# Reading a nanobody interface on 5-carboxymethyl-2-hydroxymuconate isomerase

The target is 5-carboxymethyl-2-hydroxymuconate isomerase from Ferrimonas balearica, and the binder is a 122-residue nanobody. All structures and effects on binding described here come from a prediction model, not from experiments.

Target sequence: MPHLVLEYNEYLINDDALPGILTELHNSALASGEFSAGAIKVRALPVRQALVGGEPAPFAHLTLAILPGRNDATKDALSERLLETLHSVLPPVAAASVEIAELNHYRKWTAAD

Starting nanobody: EVQLQASGGGFVQPGGSLRLSCAASGATSGLSGAGWFRQAPGKEREFVSAIFLSGDGTHYYADSVKGRFTISRDNSKNTVYLQMNSLRAEDTATYYCAWTRRVSPRSFEIYWGQGTQVTVSS

Modelled complex:
């Protein structure tokens, strides 16, 4: 389980570019060695308007939702890796940030077994 | 503190050309990218072009300007340029340069220059 949720100003990313961006975020999470490929879920939420410092401005924010139990050094490395990936796949003219969210209650449906 | 100085706007006929520049000074450590946005009266600010300051200078264009505008950089002067060719009335707007800077392991921040007016009319 991780969920990667990207919030982004919709004028910053063309819809045609979005699948490639999500693929790069998936690949970055996989390359961390922390998750199996089948567990990684990535999605994007367009934001029509945003303020940064009280003014209209583009930004992108990535939330990595994981189960508790990883130490601070691991979470720091994950967030830094994902920030570098996020910055690299966007036009470099947006505020960008990554956060880690630890989920205390999480359940998923599994079709087999 | 990063300070941005934009220049190069003005009046031009349709089909004409202008070159915008934007120089960064002050606290320039950690700058990672730069680019241009524009805003016409009554419209939202829109992305025009951007370039990475590192590596090979990967760059981006909005579909509406692709093939007509060229972004470039001079890292020795901390300056980015927008060469605008084949200008159209629809390109009339206030143009803003923007720069990004890494401010923590988890964030990049954006900084804006003053707007410069570009007016395309016959």
């Amino acid at each position: 389980m991780p969920h990667l949720v990207l919030e982004y100003n919709e004028y910053l990313i063309n819809d045609d570019a979005l699948p490639g961006i999500l693929t790069e975020l998936h690949n970055s999470a996989l390359a961390s060695g922390e998750f199996s490929a089948g567990a990684i879920k990535v999605r994007a939420l367009p934001v029509r308007q945003a303020l940064v410092g009280g003014e209209p401005a583009p930004f992108a924010h990535l939330t990595l939702a994981i189960l508790p139990g990883r130490n601070d050094a691991t979470k720091d490395a994950l967030s830094e890796r994902l920030l570098e990936t996020l910055h690299s796949v966007l036009p470099p003219v947006a505020a960008a940030s990554v956060e880690i969210a630890e989920l205390n209650h999480y359940r998923k449906w599994t079709a087999a077994d | 503190e990063v300070q941005l100085q934009a220049s190069g706007g003005g009046f031009v006929q349709p089909g004409g050309s202008l070159r915008l520049s934007c120089a960064a000074s002050g606290a320039t450590s950690g700058l990672s990218g730069a680019g241009w946005f524009r805003q016409a009266p009554g419209k939202e600010r829109e992305f025009v072009s951007a370039i990475f300051l590192s590596g090979d200078g990967t760059h981006y264009y909005a579909d509406s300007v692709k093939g007509r505008f060229t972004i470039s950089r001079d890292n020795s002067k901390n300056t980015v340029y927008l060469q605008m060719n084949s200008l159209r009335a629809e390109d009339t707007a206030t143009y803003y340069c923007a720069w990004t800077r890494r401010v923590s392991p988890r964030s990049f921040e954006i900084y804006w220059g003053q707007g410069t007016q570009v007016t395309v009319s016959s």

Numbering runs sequentially along each chain, without an antibody scheme. The nanobody sits across a target helix, a loop and a strand. Its Phe37, Phe47, Ala50, Phe52, Tyr60 and Thr100 gather around the target's Pro91–Val93 loop, while Ile110 and Trp112 cover the target's Pro58.

CDR3 pairs with the strand, backbone to backbone, from Arg106 to the target's Val98 and from Phe108 to its Ala96. Its Arg102 and Arg106 also form salt bridges with the acidic face of the helix. Each variant carries swaps in the parent, meaning the best nanobody so far.

## Variant 1

Ser107Lys with Phe108Leu is predicted to impair binding severely, and the model finds no reliable placement. In the parent, CDR3's Ser107 rests on the target's Ser97, and Phe108 lies against its Leu83, His87 and Ala96. Leucine may fill that space less well, or lysine may sit badly beside the strand.

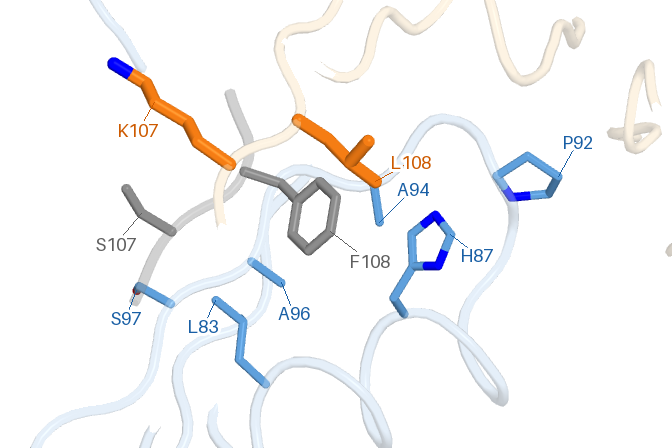
Phe108Leu and Ser107Lys near the target's Leu83, His87, Ala96 and Ser97, with old side chains gray, new ones orange and target residues blue. Throughout, dashed lines are the polar contacts of just the one model drawn; the discussion ignores those that don't recur across predictions.

## Variant 2

Gly33Asp, Pro105Val and Glu109His make a far poorer predicted binder, with no dependable pose. All replace residues that only graze the target, so lost contacts explain little. CDR1's Gly33 lies by the target's Pro92, where a charged side chain may be hard to accommodate.

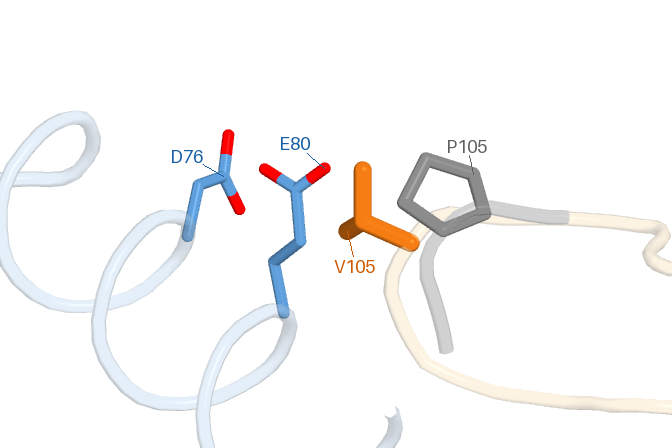
Pro105Val beside the target's Asp76 and Glu80.

## Variant 3

Combining Ile51Met and Arg106Gly is predicted to impair binding greatly, leaving the placement uncertain. CDR2's Ile51 hardly meets the target, but Arg106 forms a salt bridge with the target's Asp76 and a hydrogen bond to its Ser79. Glycine removes that side chain and may loosen the paired backbone, making it the likelier cause.

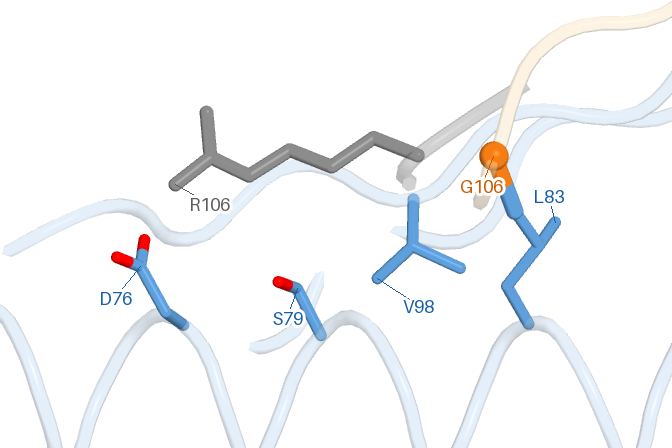
Arg106Gly with the target's Asp76, Ser79, Leu83 and Val98.

## Variant 4

Phe52Lys plus Arg101Leu gives a poorer predicted binder. In CDR2, Phe52 covers the target's His87, Ser88 and Pro92, whereas lysine keeps only Pro92, suggesting that a flexible chain replaces a ring poorly here. The nanobody's Ser32 and Glu44 also lose their hydrogen bonds to the target. Position 101 makes no lasting contact with either side chain.

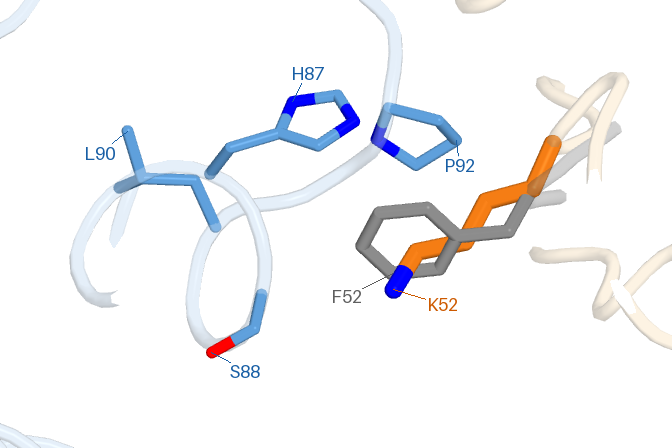
Phe52Lys by the target's His87, Ser88, Leu90 and Pro92.

## Variant 5

Phe52Arg, Ser107Phe and Glu109Tyr are together predicted to impair binding. Arg52 donates hydrogen bonds to the target's backbone at His87 and Leu90 but gives up packing on His87 and Ser88. Neither new CDR3 ring finds a steady partner. The nanobody's Arg102 trades its salt bridges to the target's Glu80 and Glu84 for His87, and its Asp63 approaches the like-charged target Asp16. These costs may outweigh the new bonds.

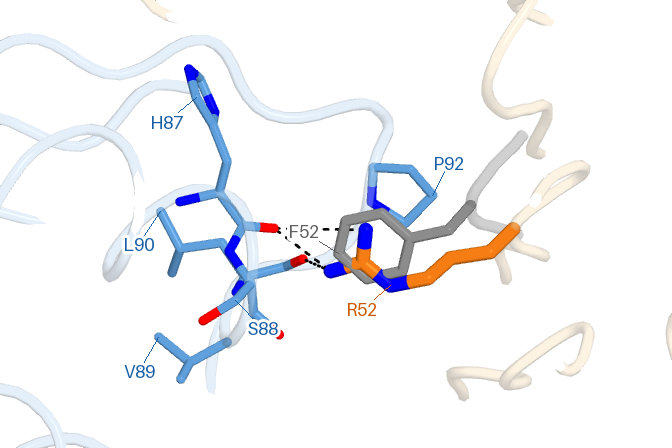
Phe52Arg alongside the target's His87 to Leu90 and Pro92.

## Variant 6

With Ile51Lys and Arg102Ser, the nanobody is a much poorer predicted binder and cannot be placed with confidence. Serine lacks the charge and reach to bridge the target's Glu80 and Glu84 as Arg102 does. Lysine at 51, a position that usually faces the nanobody's core, could also disturb CDR2.

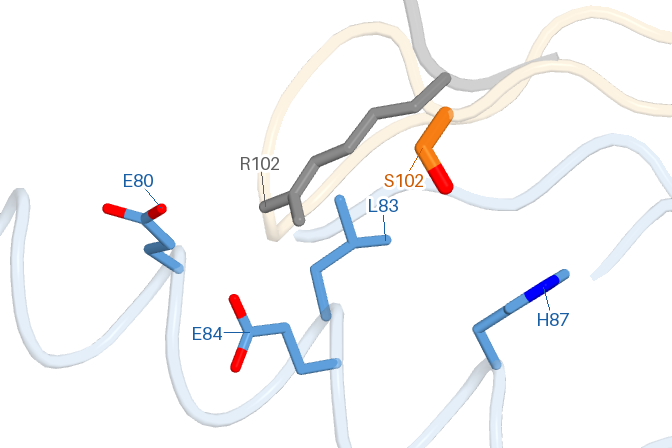
Arg102Ser, overlaid on the parent's pose, near the target's Glu80, Leu83, Glu84 and His87.

## Variant 7

Ala50Ile, Arg102Asn and Arg106Gln are predicted to impair binding heavily, and no trustworthy pose emerges. Neutral amides replace both arginines that pair with the target's acidic helix. Isoleucine also adds bulk where CDR2's Ala50 already meets the target's Pro92 and Val93. Either change could be enough.

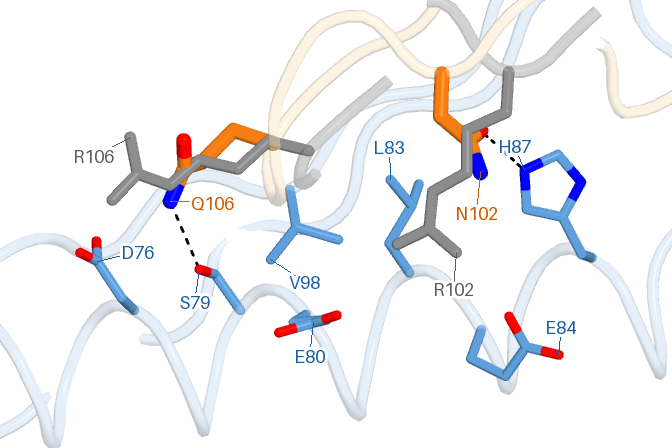
Arg106Gln and Arg102Asn facing the target's Asp76, Ser79, Glu80 and Glu84.

## Variant 8

Phe52His, Arg102Lys and Pro105Ile yield a better predicted binder. His52 keeps the ring packing on the target's His87, Ser88 and Pro92 and adds a hydrogen bond to its Leu90 backbone, as does the nanobody's Tyr60. Lys102 preserves the salt bridges to the target's Glu80 and Glu84. Ile105 leans on the target's Asp76 and Glu80, where proline only brushed the helix.

The gain plausibly comes from adding contacts while keeping the existing chemistry, though no swap is isolated. All three carry forward in the new parent.

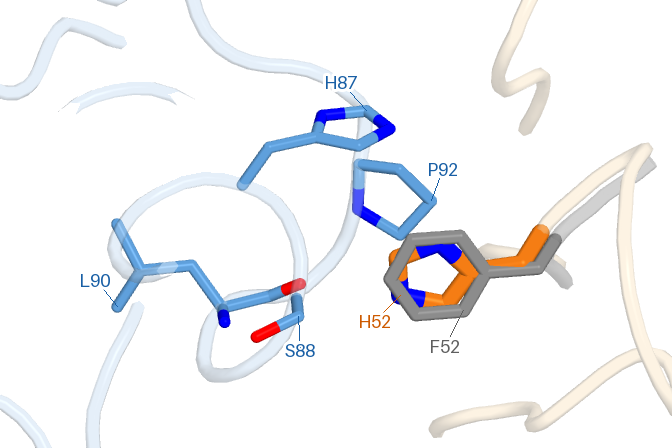
Phe52His among the target's His87, Ser88, Leu90 and Pro92.

## Variant 9

His52Phe, Val103Leu and Ile105Pro are predicted to impair binding sharply. Phe52 still packs, but both it and the nanobody's Tyr60 lack the hydrogen bond to the target's Leu90. Pro105 touches the target's Glu80 but not Asp76, and position 103 has no steady contact before or after. This supports the value of His52 and Ile105 without separating them.

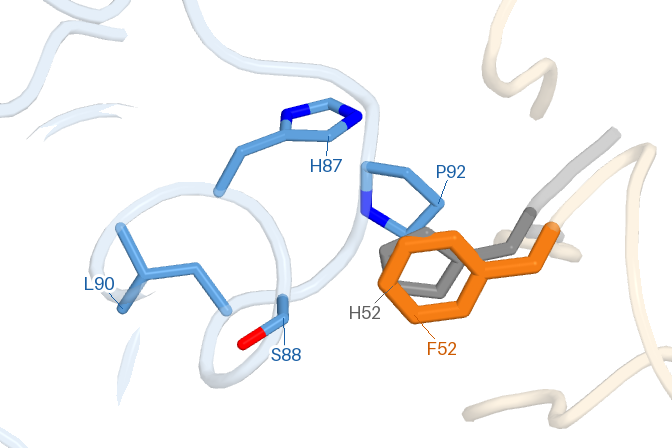
His52Phe against the target's His87, Ser88, Leu90 and Pro92.

## Variant 10

Ser32Thr, Ala50Val and Arg106Asn produce a far poorer predicted binder whose position is unresolved. Asparagine cannot replace the salt bridge from Arg106 to the target's Asp76. The other swaps put branched side chains beside the target's His87 and its Pro91–Val93 loop, where room may be short.

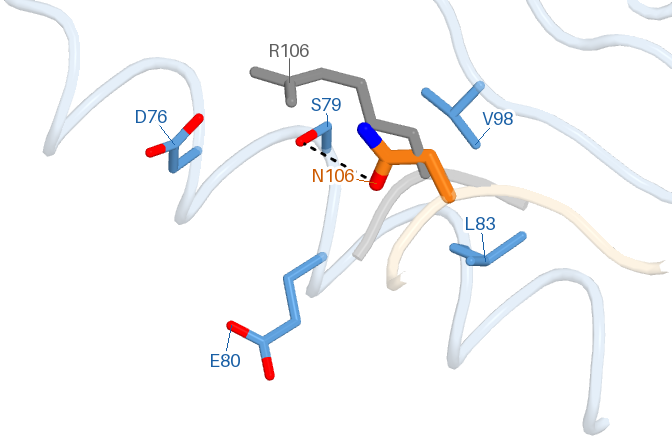
Arg106Asn near the target's Asp76, Ser79, Glu80 and Val98.

## Variant 11

Gly33Lys, Phe108Tyr and Ile110Val are predicted to impair binding drastically, with no credible pose. The CDR3 swaps are conservative, adding a hydroxyl near the target's helix and trimming a side chain by its Pro58 and Val93. Lysine in place of glycine next to the target's Pro92 is more radical and, as with aspartate earlier, crowding is a reasonable guess.

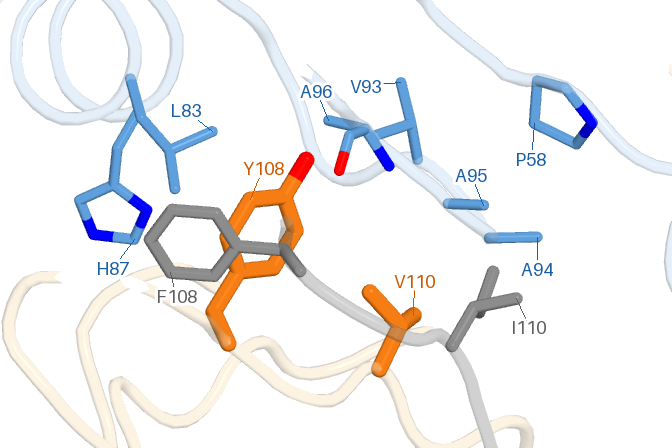
Phe108Tyr and Ile110Val with the target's Pro58, Leu83, His87 and Val93 to Ala96.

## Variant 12

The set Ile105Pro, Ser107Gly and Phe108Gly is a much poorer predicted binder, and the model settles on no placement. It removes side chains that rest on the target's helix and strand, including the ring against Leu83 and His87. Adjacent glycines probably also make CDR3 too flexible to pair well with the strand.

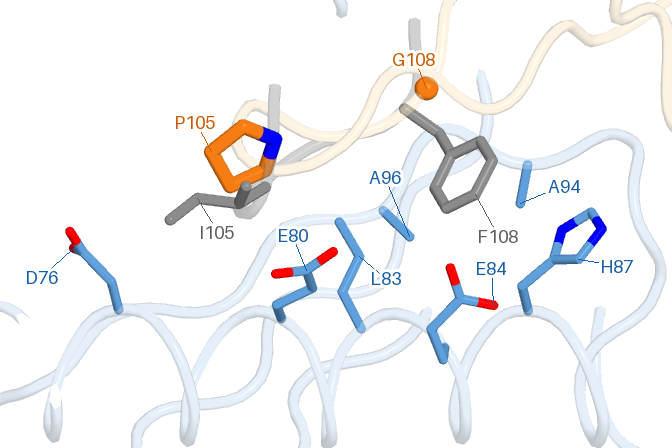
Phe108Gly and Ile105Pro near the target's Asp76, Glu80, Leu83, His87 and Ala96.

## Variant 13

Ser32Gly with Ile110Val is predicted to improve binding. Gly32 skims the target's His87 and Pro92, while Val110 leaves its Pro58 and only grazes Val93 to Ala95. The gains lie elsewhere: the nanobody's Thr100 and His52 form hydrogen bonds to the target's His87 and Ser88 backbone, respectively, and its Ala98 meets the target's Val93.

Smaller side chains may let the surfaces settle together, although Phe108 loses its packing on the target's Ala96. Both swaps join the parent.

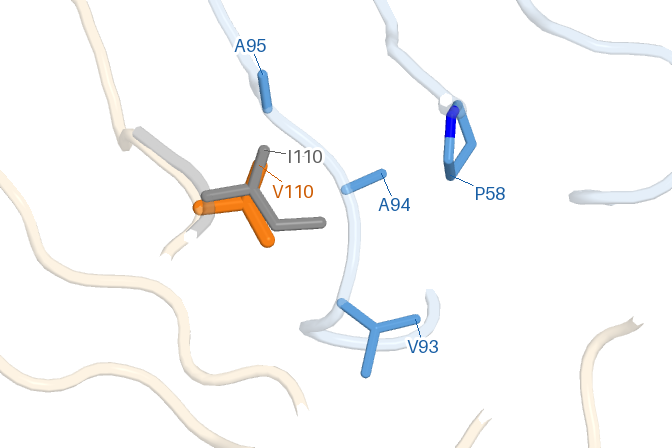
Ile110Val beside the target's Pro58, Val93, Ala94 and Ala95.

## Variant 14

Gly35Phe, Thr100Ser and Phe108Gln are predicted to impair binding severely, and the pose becomes unreliable. A large ring replaces CDR1's glycine right beside the target's Val93. Serine drops a methyl from Thr100, which packs against the target's Pro92 and Val93, and glutamine puts a polar group by its Leu83. Any of these could contribute.

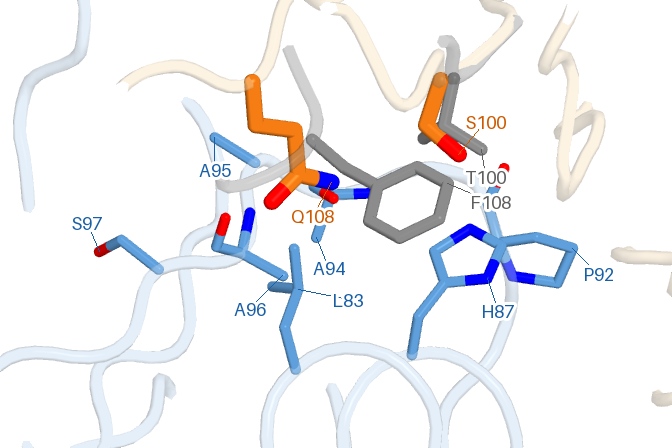
Phe108Gln and Thr100Ser, overlaid on the parent's pose, with the target's Leu83, His87, Pro92 and Ala96.

## Variant 15

Ala34Gly, Ser107Val and Phe108Tyr make a better predicted binder. Tyr108 retains the ring's packing and the backbone pairing, and its hydroxyl adds a hydrogen bond to the target's Glu84. Val107 touches the target only lightly, but valine favors strand geometry and may steady CDR3. Gly34, like the alanine, just brushes the target's Pro92 and Val93.

All three enter the parent. Since Tyr108 and Val110 now coexist in an improved design, Gly33Lys looks the likelier problem in variant 11.

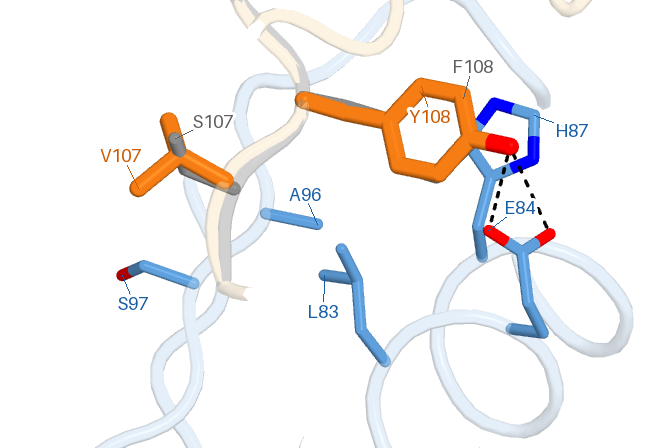
Phe108Tyr and Ser107Val by the target's Leu83, Glu84, His87, Ala96 and Ser97.

## Variant 16

Pairing His52Phe with Tyr108Leu gives a far poorer predicted binder. Leu108 still packs and pairs with the strand but loses the target's Glu84. Phe52 loses the target's Ser88 and Leu90, and the nanobody's Tyr60 also parts from Leu90. Hydrophobic contact alone seems an inadequate substitute for these polar rings.

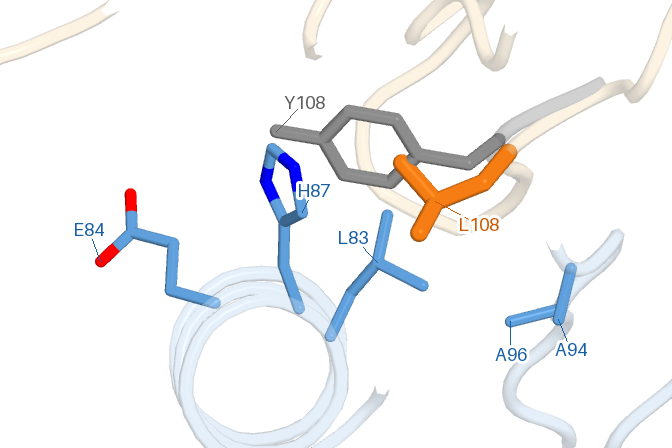
Tyr108Leu near the target's Leu83, Glu84, His87, Ala94 and Ala96.

## Variant 17

Gly34Ser, Thr100Ile and Val110Ile are predicted to impair binding greatly. Ile100 stays on the target's Pro92 and Val93 but loses threonine's hydrogen bonds to His87 and the Pro92 backbone, probably the main cost. The nanobody's Tyr60 also loses its bond to the target's Leu90. Ser34 changes little locally, and Ile110 adds packing on the target's Ala94.

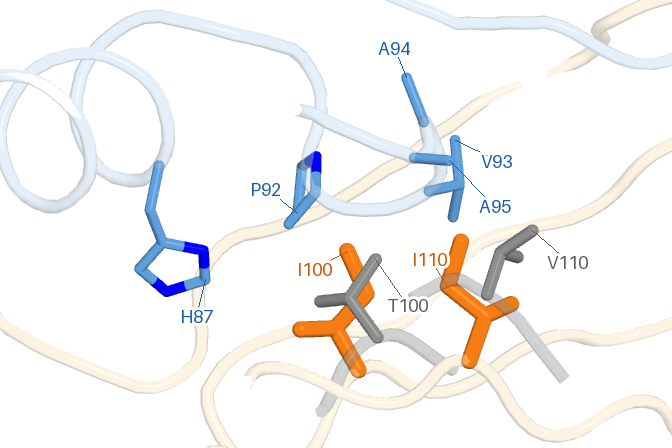
Thr100Ile and Val110Ile with the target's His87 and Pro92 to Ala95.

## Variant 18

Ile51Leu, Arg106His and Tyr108Glu leave a much poorer predicted binder with no convincing placement. Histidine is shorter than arginine and mostly uncharged, a weak partner for the target's Asp76. Glutamate removes the ring at 108 and may repel the target's Glu84. Position 51 has little direct contact to lose.

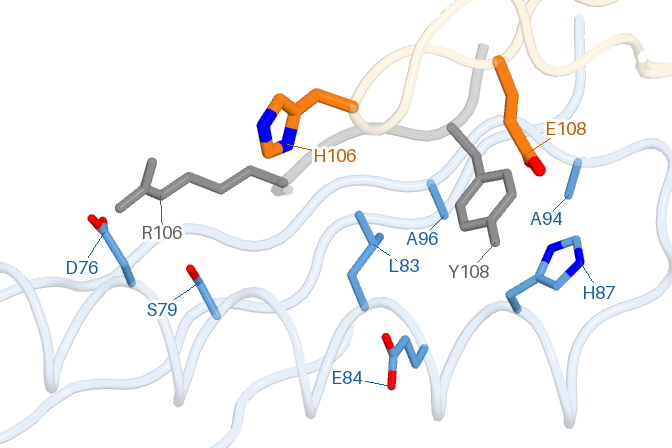
Tyr108Glu and Arg106His facing the target's Asp76, Ser79, Leu83, Glu84 and His87.

## What the target wants

The best design is variant 15, a far better predicted binder than the start, with a confidently modelled interface. It carries Ser32Gly, Ala34Gly, Phe52His, Arg102Lys, Pro105Ile, Ser107Val, Phe108Tyr and Ile110Val.

Final nanobody: EVQLQASGGGFVQPGGSLRLSCAASGATSGLGGGGWFRQAPGKEREFVSAIHLSGDGTHYYADSVKGRFTISRDNSKNTVYLQMNSLRAEDTATYYCAWTRKVSIRVYEVYWGQGTQVTVSS

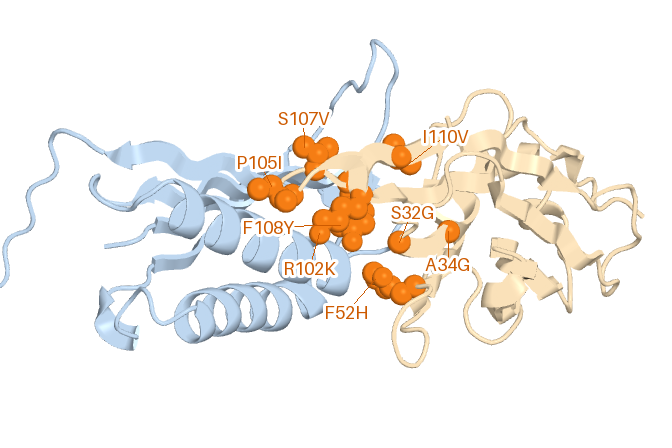
The final complex, with the target pale blue, the nanobody pale orange and the changed side chains as orange spheres.

Because swaps always come in groups, the preferences at single positions are inferences. Along the target's acidic helix, the predictions favor long, positive nanobody side chains: Lys102 for Glu80 and Glu84, and Arg106 for Asp76, with Ile105 packing between them. Every variant that gives up either charge loses its pose.

They also favor nanobody residues that both pack and form hydrogen bonds: His52 and Tyr60 at the target's Leu90, Thr100 at its His87 and Pro92, and Tyr108 at its Glu84. CDR3 should keep its backbone pairing with the target's strand, and valines suit 107 and 110.

Around the target's Pro91–Val93 loop, the favored surface has the nanobody's Phe37 and Phe47 flanking small residues, namely Ala50 and glycines at 32 to 35. The predictions argue against bulk or charge there, against glycines in the paired stretch of CDR3, and against trading the polar groups at 52, 100 and 108 for plain hydrocarbon.